Substitutions in a minibinder against bacterial dihydrofolate reductase

The target is bacterial dihydrofolate reductase.

Target sequence: MTADAPTENGGPRTEHALPPLALVAAMSLNRVIGRLGELPWHEPEDLRHFRDLTVGHAVIMGRKTFDVLGKPLPRRRNLIITRKPDWTSEGCEVFADLASAIAAARTTDAEPRIIGGGEIYAQALPLATIIHLTVIGIQVEGDAFFPELDDKVWRERERRGSGHLAFRTLERVGTGS

Starting binder sequence: SNKWEKLLERVKKFEKENKDIGKGFKNAFKETARKYVEALEKGDEKKLEKHAKYLEAFIDLFS

Co-folded model of the target and the binder:
């Protein structure tokens, strides 16, 4: 068995910089992001935070997440991922996979926003460079979850508290998910 | 009218113009709007401020 060639990398940067891609999410203490197509909380500060992070950007989401919204978010390109061949919605751009949605978003947005759901977050993690993660200080039952994060890949750059909310910014410092 | 009544008018207009919001968001908004009207009837300014913050943030998200 031969050892891999050593790479001196003591810092947060990787040898291959990924193009900017942001995840924007809110989750409970037990990582719940939804239950039966609903949010289990009413948090105005998180809604404002989410809007501030997404207005003027392309937002990429799975079709089930779009069903929670019910209509496109204004002042944002709404890019919907679904395998359903004939699915459309007015005001939305539709894609069969994450890669094609990201490519389309980048024609107008240097840092597109992935806004869910759990499967889409998980697919996007290997490609993402930053995560804007709100942690709601409750434990709730749910059926949709934010993926677990690898501490070797993700470092918390900053955190701001407000009541039972924590607004975390995590940046990629390693390769992987 | 005062700022609370002006927000109620914005809420009514928003509901009329956005009937197709998904059930999850719609239920949260409707519940909060109901509590806002209740607080307005009681003159409960603390609850008015609480619910107004959510209703305004919700309307702004879809604006």
């Amino acid at each position: 068995m031969t050892a891999d060639a050593p790479t001196e990398n003591g810092g947060p940067r990787t040898e291959h910089a990924l193009p900017p891609l942001a995840l924007v999410a809110a989750m409970s203490l037990n990582r719940v992001i939804g239950r039966l197509g609903e949010l289990p909380w009413h948090e105005p500060e998180d809604l404002r935070h989410f809007r501030d992070l997404t207005v003027g950007h392309a937002v990429i989401m799975g079709r089930k997440t779009f069903d929670v919204l019910g209509k496109p978010l204004p002042r944002r390109r709404n890019l919907i991922i679904t395998r359903k061949p004939d699915w459309t919605s007015e005001g939305c751009e539709v894609f069969a996979d994450l890669a094609s949605a990201i490519a389309a978003a980048r024609t107008t947005d240097a840092e597109p926003r992935i806004i869910g759901g759990g499967e889409i977050y998980a697919q996007a993690l290997p490609l993402a460079t930053i995560i804007h993660l709100t942690v709601i200080g409750i434990q709730v039952e749910g059926d949709a979850f934010f993926p677990e994060l690898d501490d070797k890949v993700w470092r918390e750059r900053e955190r701001r508290g407000s009541g039972h909310l924590a607004f975390r910014t995590l940046e990629r410092v390693g390769t992987g998910s | 009218s005062n700022k609370w009544e002006k927000l109620l008018e914005r809420v009514k207009k928003f509901e009329k113009e956005n009937k197709d919001i998904g059930k999850g968001f719609k239920n949260a908004f409707k519940e909060t709007a109901r509590k806002y009207v209740e607080a307005l009837e009681k003159g409960d300014e603390k609850k008015l401020e609480k619910h107004a913050k959510y209703l305004e943030a919700f309307i702004d998200l879809f604006s």

All structures and binding outcomes described here are computed predictions, and none has been measured in an experiment.

1. The first candidate changes L to W at position 61, in the binder's third helix, and its predicted affinity is far lower. The original leucine rests against target F50, R51 and L73, while its backbone forms a hydrogen bond to target R76. With tryptophan, the binder cannot be placed reliably on the target. The large, rigid indole ring probably fits poorly in a space that suits leucine. The starting design remains the parent sequence, on which the next substitution is made.

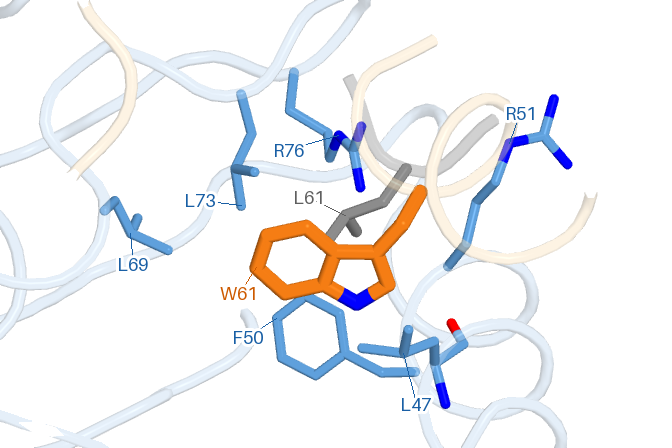
L to W at position 61, with the old side chain in gray, the new one in orange, and target L47, F50, R51, L69, L73 and R76 in blue. Throughout, dashed lines are the polar contacts of just the one model drawn; some don't hold up in repeat predictions, and the text doesn't count them.

2. Substituting K to W at position 26, in the second helix, is predicted to boost binding. The lysine has no consistent partner on the target, whereas the tryptophan forms a hydrogen bond to the backbone of target L69. Binder F25 also gains contact with target L47. In exchange, binder D20 loses its packing and salt bridge with target K71, and binder G22 loses its backbone hydrogen bond with target L69. An indole holds its hydrogen bond donor on a rigid ring, which may anchor this region better than a flexible lysine does. W26 becomes part of the parent sequence.

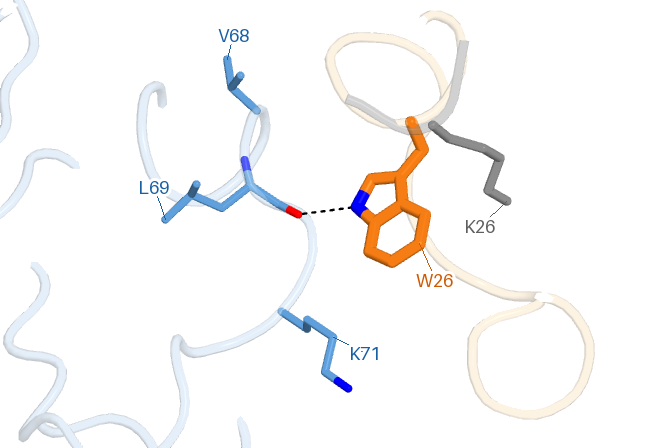
K to W at position 26, beside target V68, L69 and K71.

3. With A to K at position 57, in the third helix, the candidate ranks far worse than the parent sequence. The alanine lies against target P44, L47 and R48, and the lysine variant yields no dependable model of the complex. A methyl group allows binder and target helices to approach closely. A long, positively charged side chain would plausibly crowd that junction and repel target R48. A57 stays.

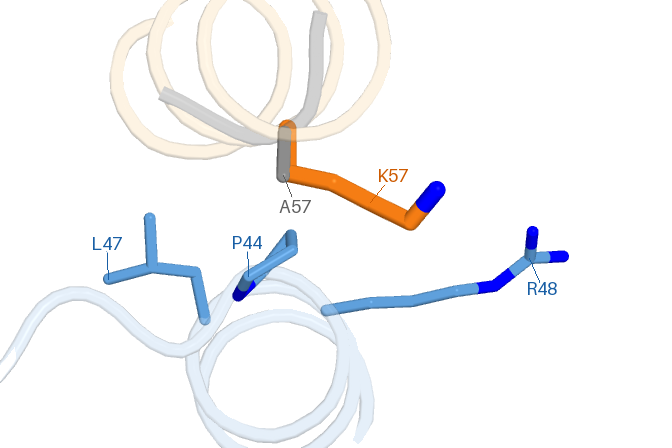
A to K at position 57, with target P44, L47 and R48.

4. The substitution L to Y at position 61 is computed to be unfavorable. Tyrosine keeps the contact with target F50 and reaches L47 and L69, but gives up the leucine's contacts with target R51, L73 and R76. The surrounding interface shifts too. Binder F25 and Y54 both lose target L47, F25 meets target H42, and the backbones of binder G22 and S63 form hydrogen bonds to target L69 and R76, respectively. The ring seems to find room at its neighbors' expense, so L61 is retained.

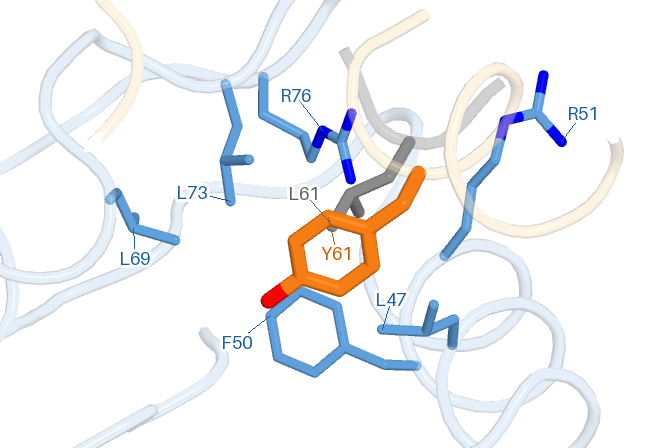
L to Y at position 61, among target L47, F50, L69 and L73.

5. Changing L to R at position 61 is predicted to diminish binding sharply. No reliable bound arrangement emerges to replace the one in which leucine meets target F50, R51 and L73. The likely difficulty is that arginine brings a positive charge into a nonpolar patch already bordered by target R51 and R76. The parent sequence is unchanged.

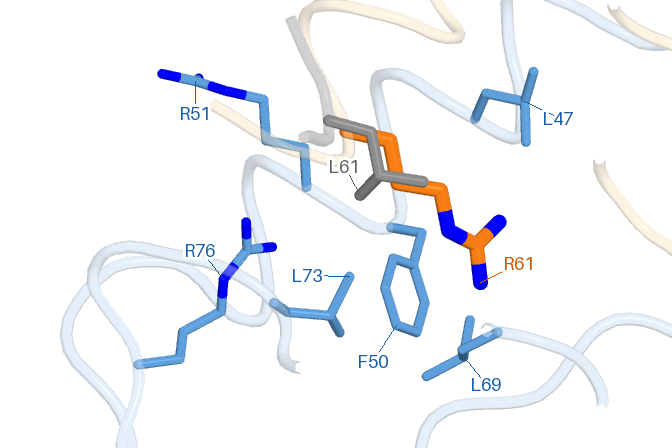
L to R at position 61, with target F50, R51, L73 and R76.

6. A candidate carrying F to E at position 62, at the end of the third helix, is inferior by the score. The phenylalanine lies against K71 and L73 in a target loop, while glutamate only grazes the stretch from K71 to P74. A new contact between binder K23 and target G70 does not make up the difference. Although a nearby lysine might seem to invite an acidic partner, this loop appears to prefer nonpolar surface against its leucine and the hydrocarbon part of its lysine. F62 is kept.

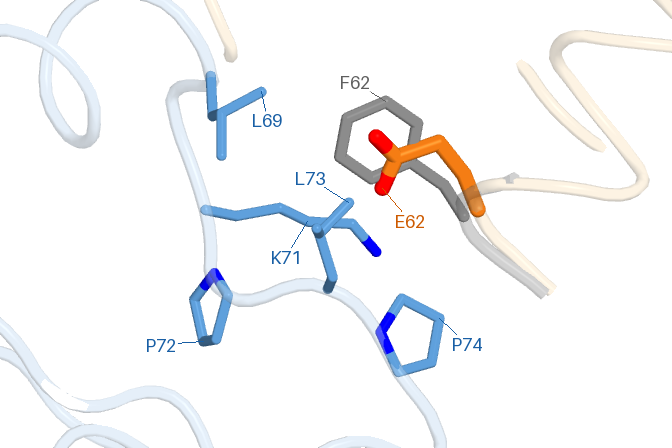
F to E at position 62, beside target K71, P72, L73 and P74.

7. Predicted affinity is lower for L to M at position 61. Methionine preserves the contact with target F50 and the backbone hydrogen bond to target R76, but exchanges target R51 and L73 for L47. Binder F25 loses target L47, and binder G22 regains its backbone bond with target L69. Since methionine is also nonpolar and similar in size, the result suggests that leucine's branched shape matters here. The substitution is dropped.

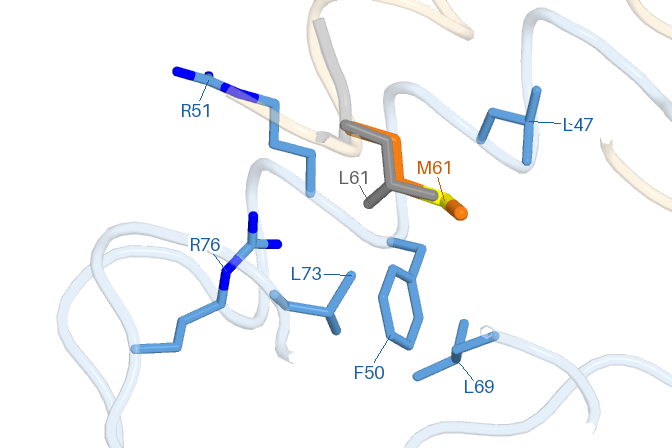
L to M at position 61, with target L47, F50, L73 and R76.

8. The next candidate has Y to F at position 54, in the third helix, and it ranks better. Both rings sit against target H42, P44 and L47, so the contacts do not explain the gain. One possibility is that the tyrosine hydroxyl is partly shielded from water without a good hydrogen bond partner, a cost that phenylalanine avoids. F54 joins W26 in the parent sequence.

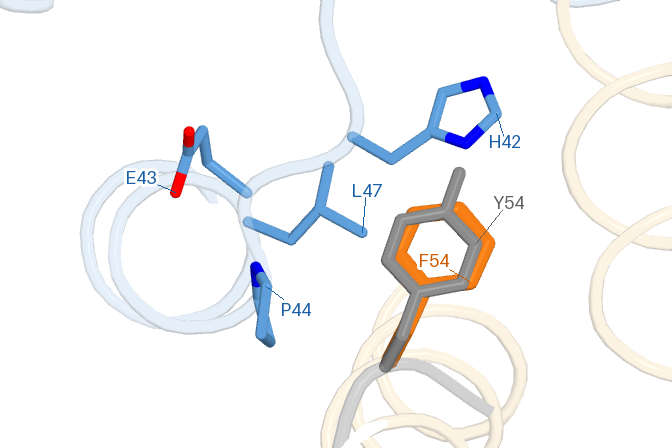
Y to F at position 54, with target H42, E43, P44 and L47.

9. Substituting D to Q at position 60, in the third helix, leaves predicted affinity about the same. The aspartate forms a salt bridge with target R48. Neutral glutamine loses that pairing, but its backbone forms a hydrogen bond to target R51. The salt bridge therefore seems dispensable, at least when a polar residue takes its place. The parent sequence keeps D60.

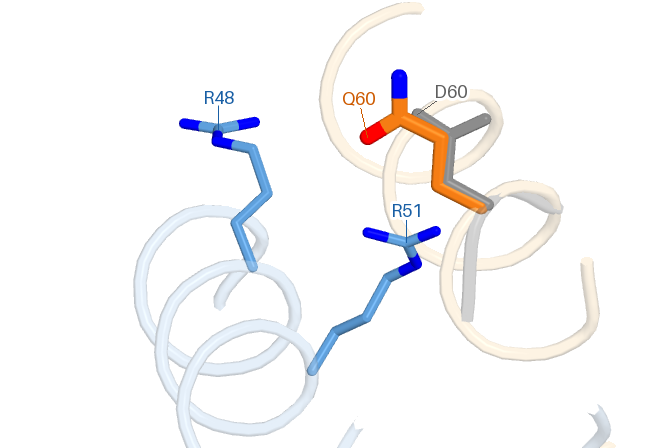
D to Q at position 60, near target R48 and R51.

10. With F to M at position 62, the candidate ranks about level with the parent sequence. Phenylalanine at this stage contacts target L69, K71 and L73. Methionine retains K71 and L73, and the backbone of binder D60 gains a hydrogen bond to target R75. Taken with the glutamate result, this suggests that the position needs nonpolar bulk but not necessarily an aromatic ring. F62 remains.

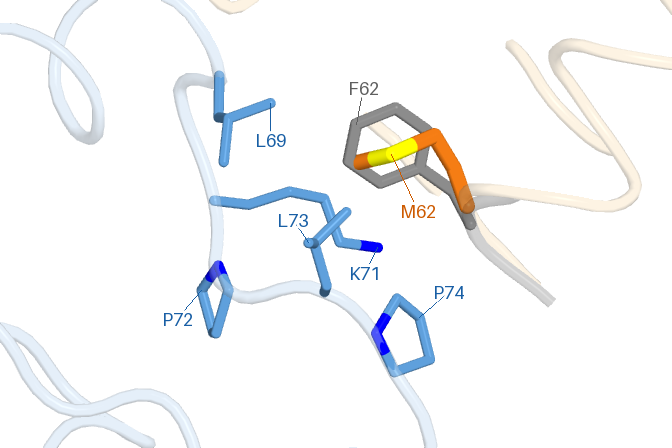
F to M at position 62, alongside target L69, K71 and L73.

11. The substitution E to L at position 56, in the third helix, is computed to be roughly neutral. Either side chain makes only glancing contact with target R48. The glutamate's charge apparently contributes little at this edge of the interface, and leucine finds little surface to cover. The change is not adopted.

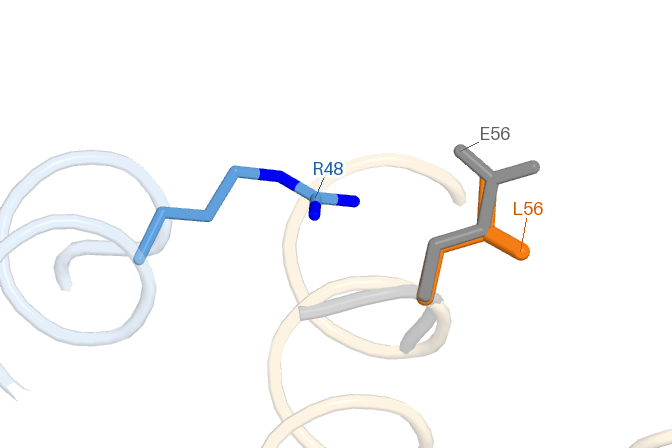
E to L at position 56, near target R48.

12. Changing D to L at position 60 is predicted to diminish binding. The salt bridge with target R48 disappears, and the leucine instead leans on target R51 and forms a backbone hydrogen bond to it. Glutamine loses the same salt bridge without penalty, so that loss alone is an insufficient explanation. More likely, a nonpolar side chain is a poor match for the charged surroundings of these arginines. D60 is retained.

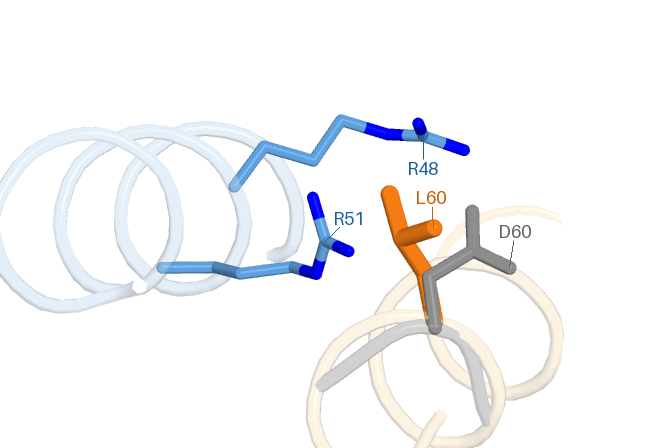
D to L at position 60, with target R48 and R51.

13. The substitution L to W at position 61, now made in the parent sequence containing W26 and F54, ranks far worse. This time the complex can be modelled. Tryptophan keeps the leucine's contacts with target F50, L73 and R76, loses R51, and adds packing against target L47 and L69 and a hydrogen bond to the L47 backbone. These contacts do not account for so large a drop, although the strain of accommodating an indole might. Added contacts need not mean a better fit, and leucine stays.

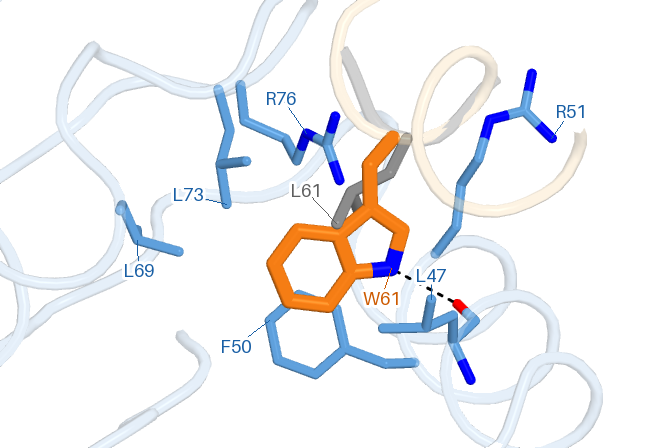
L to W at position 61, among target L47, F50, L69, L73 and R76.

14. Predicted affinity is essentially unchanged by E to D at position 38, in the binder's second helix. Neither residue has a lasting contact with the target. Shortening the side chain while preserving its charge presumably alters nothing that the target encounters. The parent sequence stands.

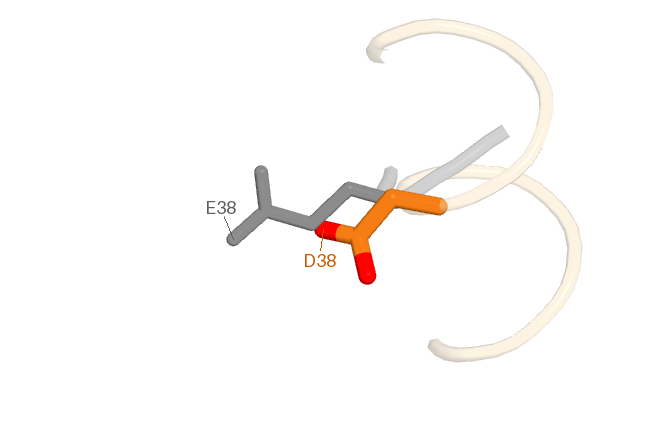
E to D at position 38 of the binder, with no target residue near enough to draw.

15. A candidate with F to V at position 58, in the third helix, is superior by the score. Both side chains only brush target L47, and the contact changes occur elsewhere. Binder D20 recovers its packing and salt bridge with target K71, and binder G22 recovers its backbone hydrogen bond with target L69. Meanwhile, binder A57 loses contact with target R48, and binder L61 with target R51. The smaller side chain may let the binder settle so that the loop carrying D20 and G22 lies closer to the target. V58 enters the parent sequence.

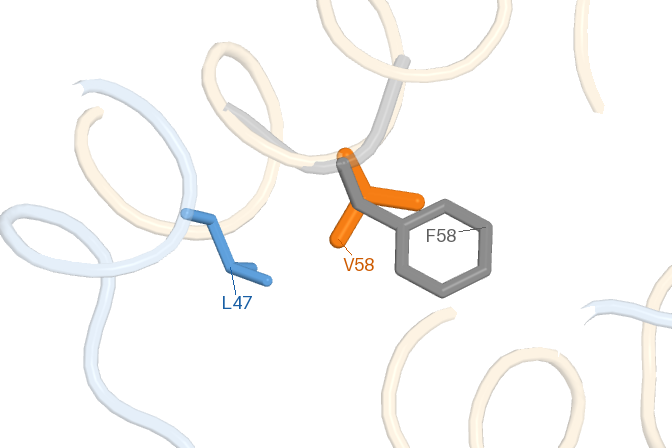
F to V at position 58, beside target L47.

16. With R to E at position 34, in the second helix, the candidate ranks about the same as the parent sequence. Neither arginine nor glutamate engages the target consistently, which probably explains why even a reversal of charge has little effect. Binder R34 is kept.

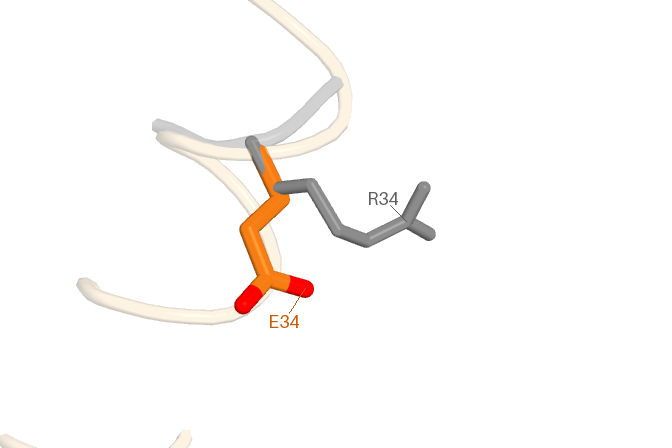
R to E at position 34, with no target residue close enough to show.

17. Substituting A to M at position 28, also in the second helix, makes no appreciable difference to predicted binding. Alanine and methionine both rest against target H42. The position seems to have room for a longer side chain, but the added atoms find no new partner. The parent sequence retains A28.

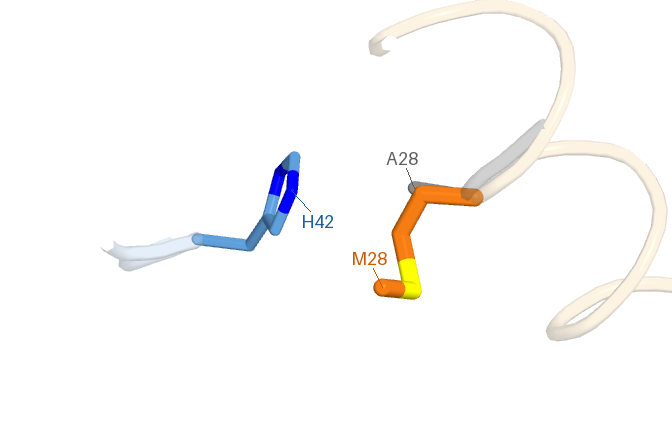
A to M at position 28, next to target H42.

18. The substitution E to L at position 15, in the first helix, is comparable to the parent sequence by the score. The position makes no persistent contact with the target before or after the change, so the added nonpolar surface appears to go unused. It is not carried forward.

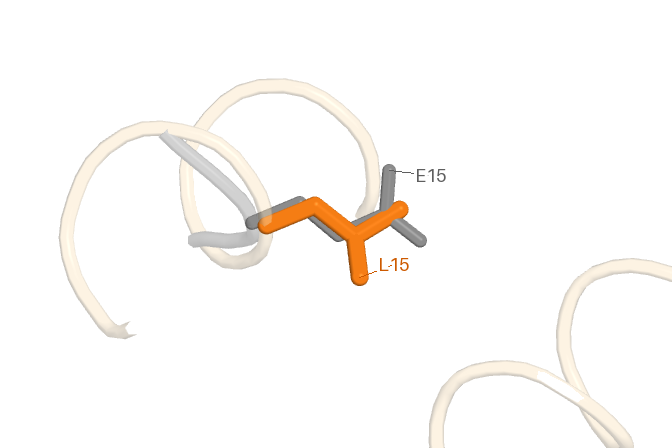
E to L at position 15 of the binder, with no target residue within drawing range.

The best design is candidate 15, which combines K to W at position 26, Y to F at position 54 and F to V at position 58. It ranks far better than the starting design, and its interface is predicted with confidence.

Final binder sequence: SNKWEKLLERVKKFEKENKDIGKGFWNAFKETARKYVEALEKGDEKKLEKHAKFLEAVIDLFS

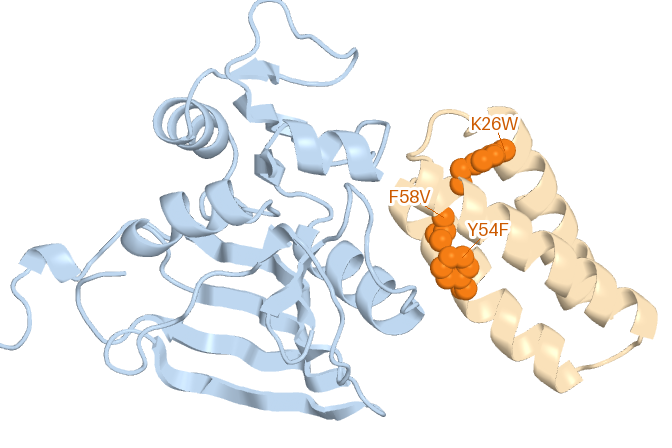
The final complex, with the target in pale blue, the binder in pale orange and the side chains that differ from the start as orange spheres.

Against this target, the predictions favor a closely fitted nonpolar face on the binder's third helix. Position 61 is best served by leucine against target F50 and L73, with methionine and tyrosine ranking worse and tryptophan and arginine far worse. Position 57 favors small alanine over lysine against target P44 and L47. Phenylalanine is preferred to tyrosine at position 54, near target H42, and position 62 accepts phenylalanine or methionine against target K71 and L73. At position 58, valine is preferred to phenylalanine, apparently through its effect on other contacts. In the second helix, binder F25 extends the nonpolar face to target L39, L47 and V68, although no alternative to it is tested.

Around that face, the predictions favor tryptophan at position 26, where it can reach the backbone of target L69, and a polar residue such as aspartate or glutamine at position 60, near target R48 and R51. The final model also holds target K71 with binder N18, D20 and I21, and pairs the backbones of binder G22 and target L69. The substitutions tried at binder positions 15, 28, 34, 38 and 56 make little difference. The changes predicted to weaken binding, and so best avoided, are positive charge at position 57 or 61, added bulk or altered shape at 61, an acidic side chain at 62 and a nonpolar one at 60.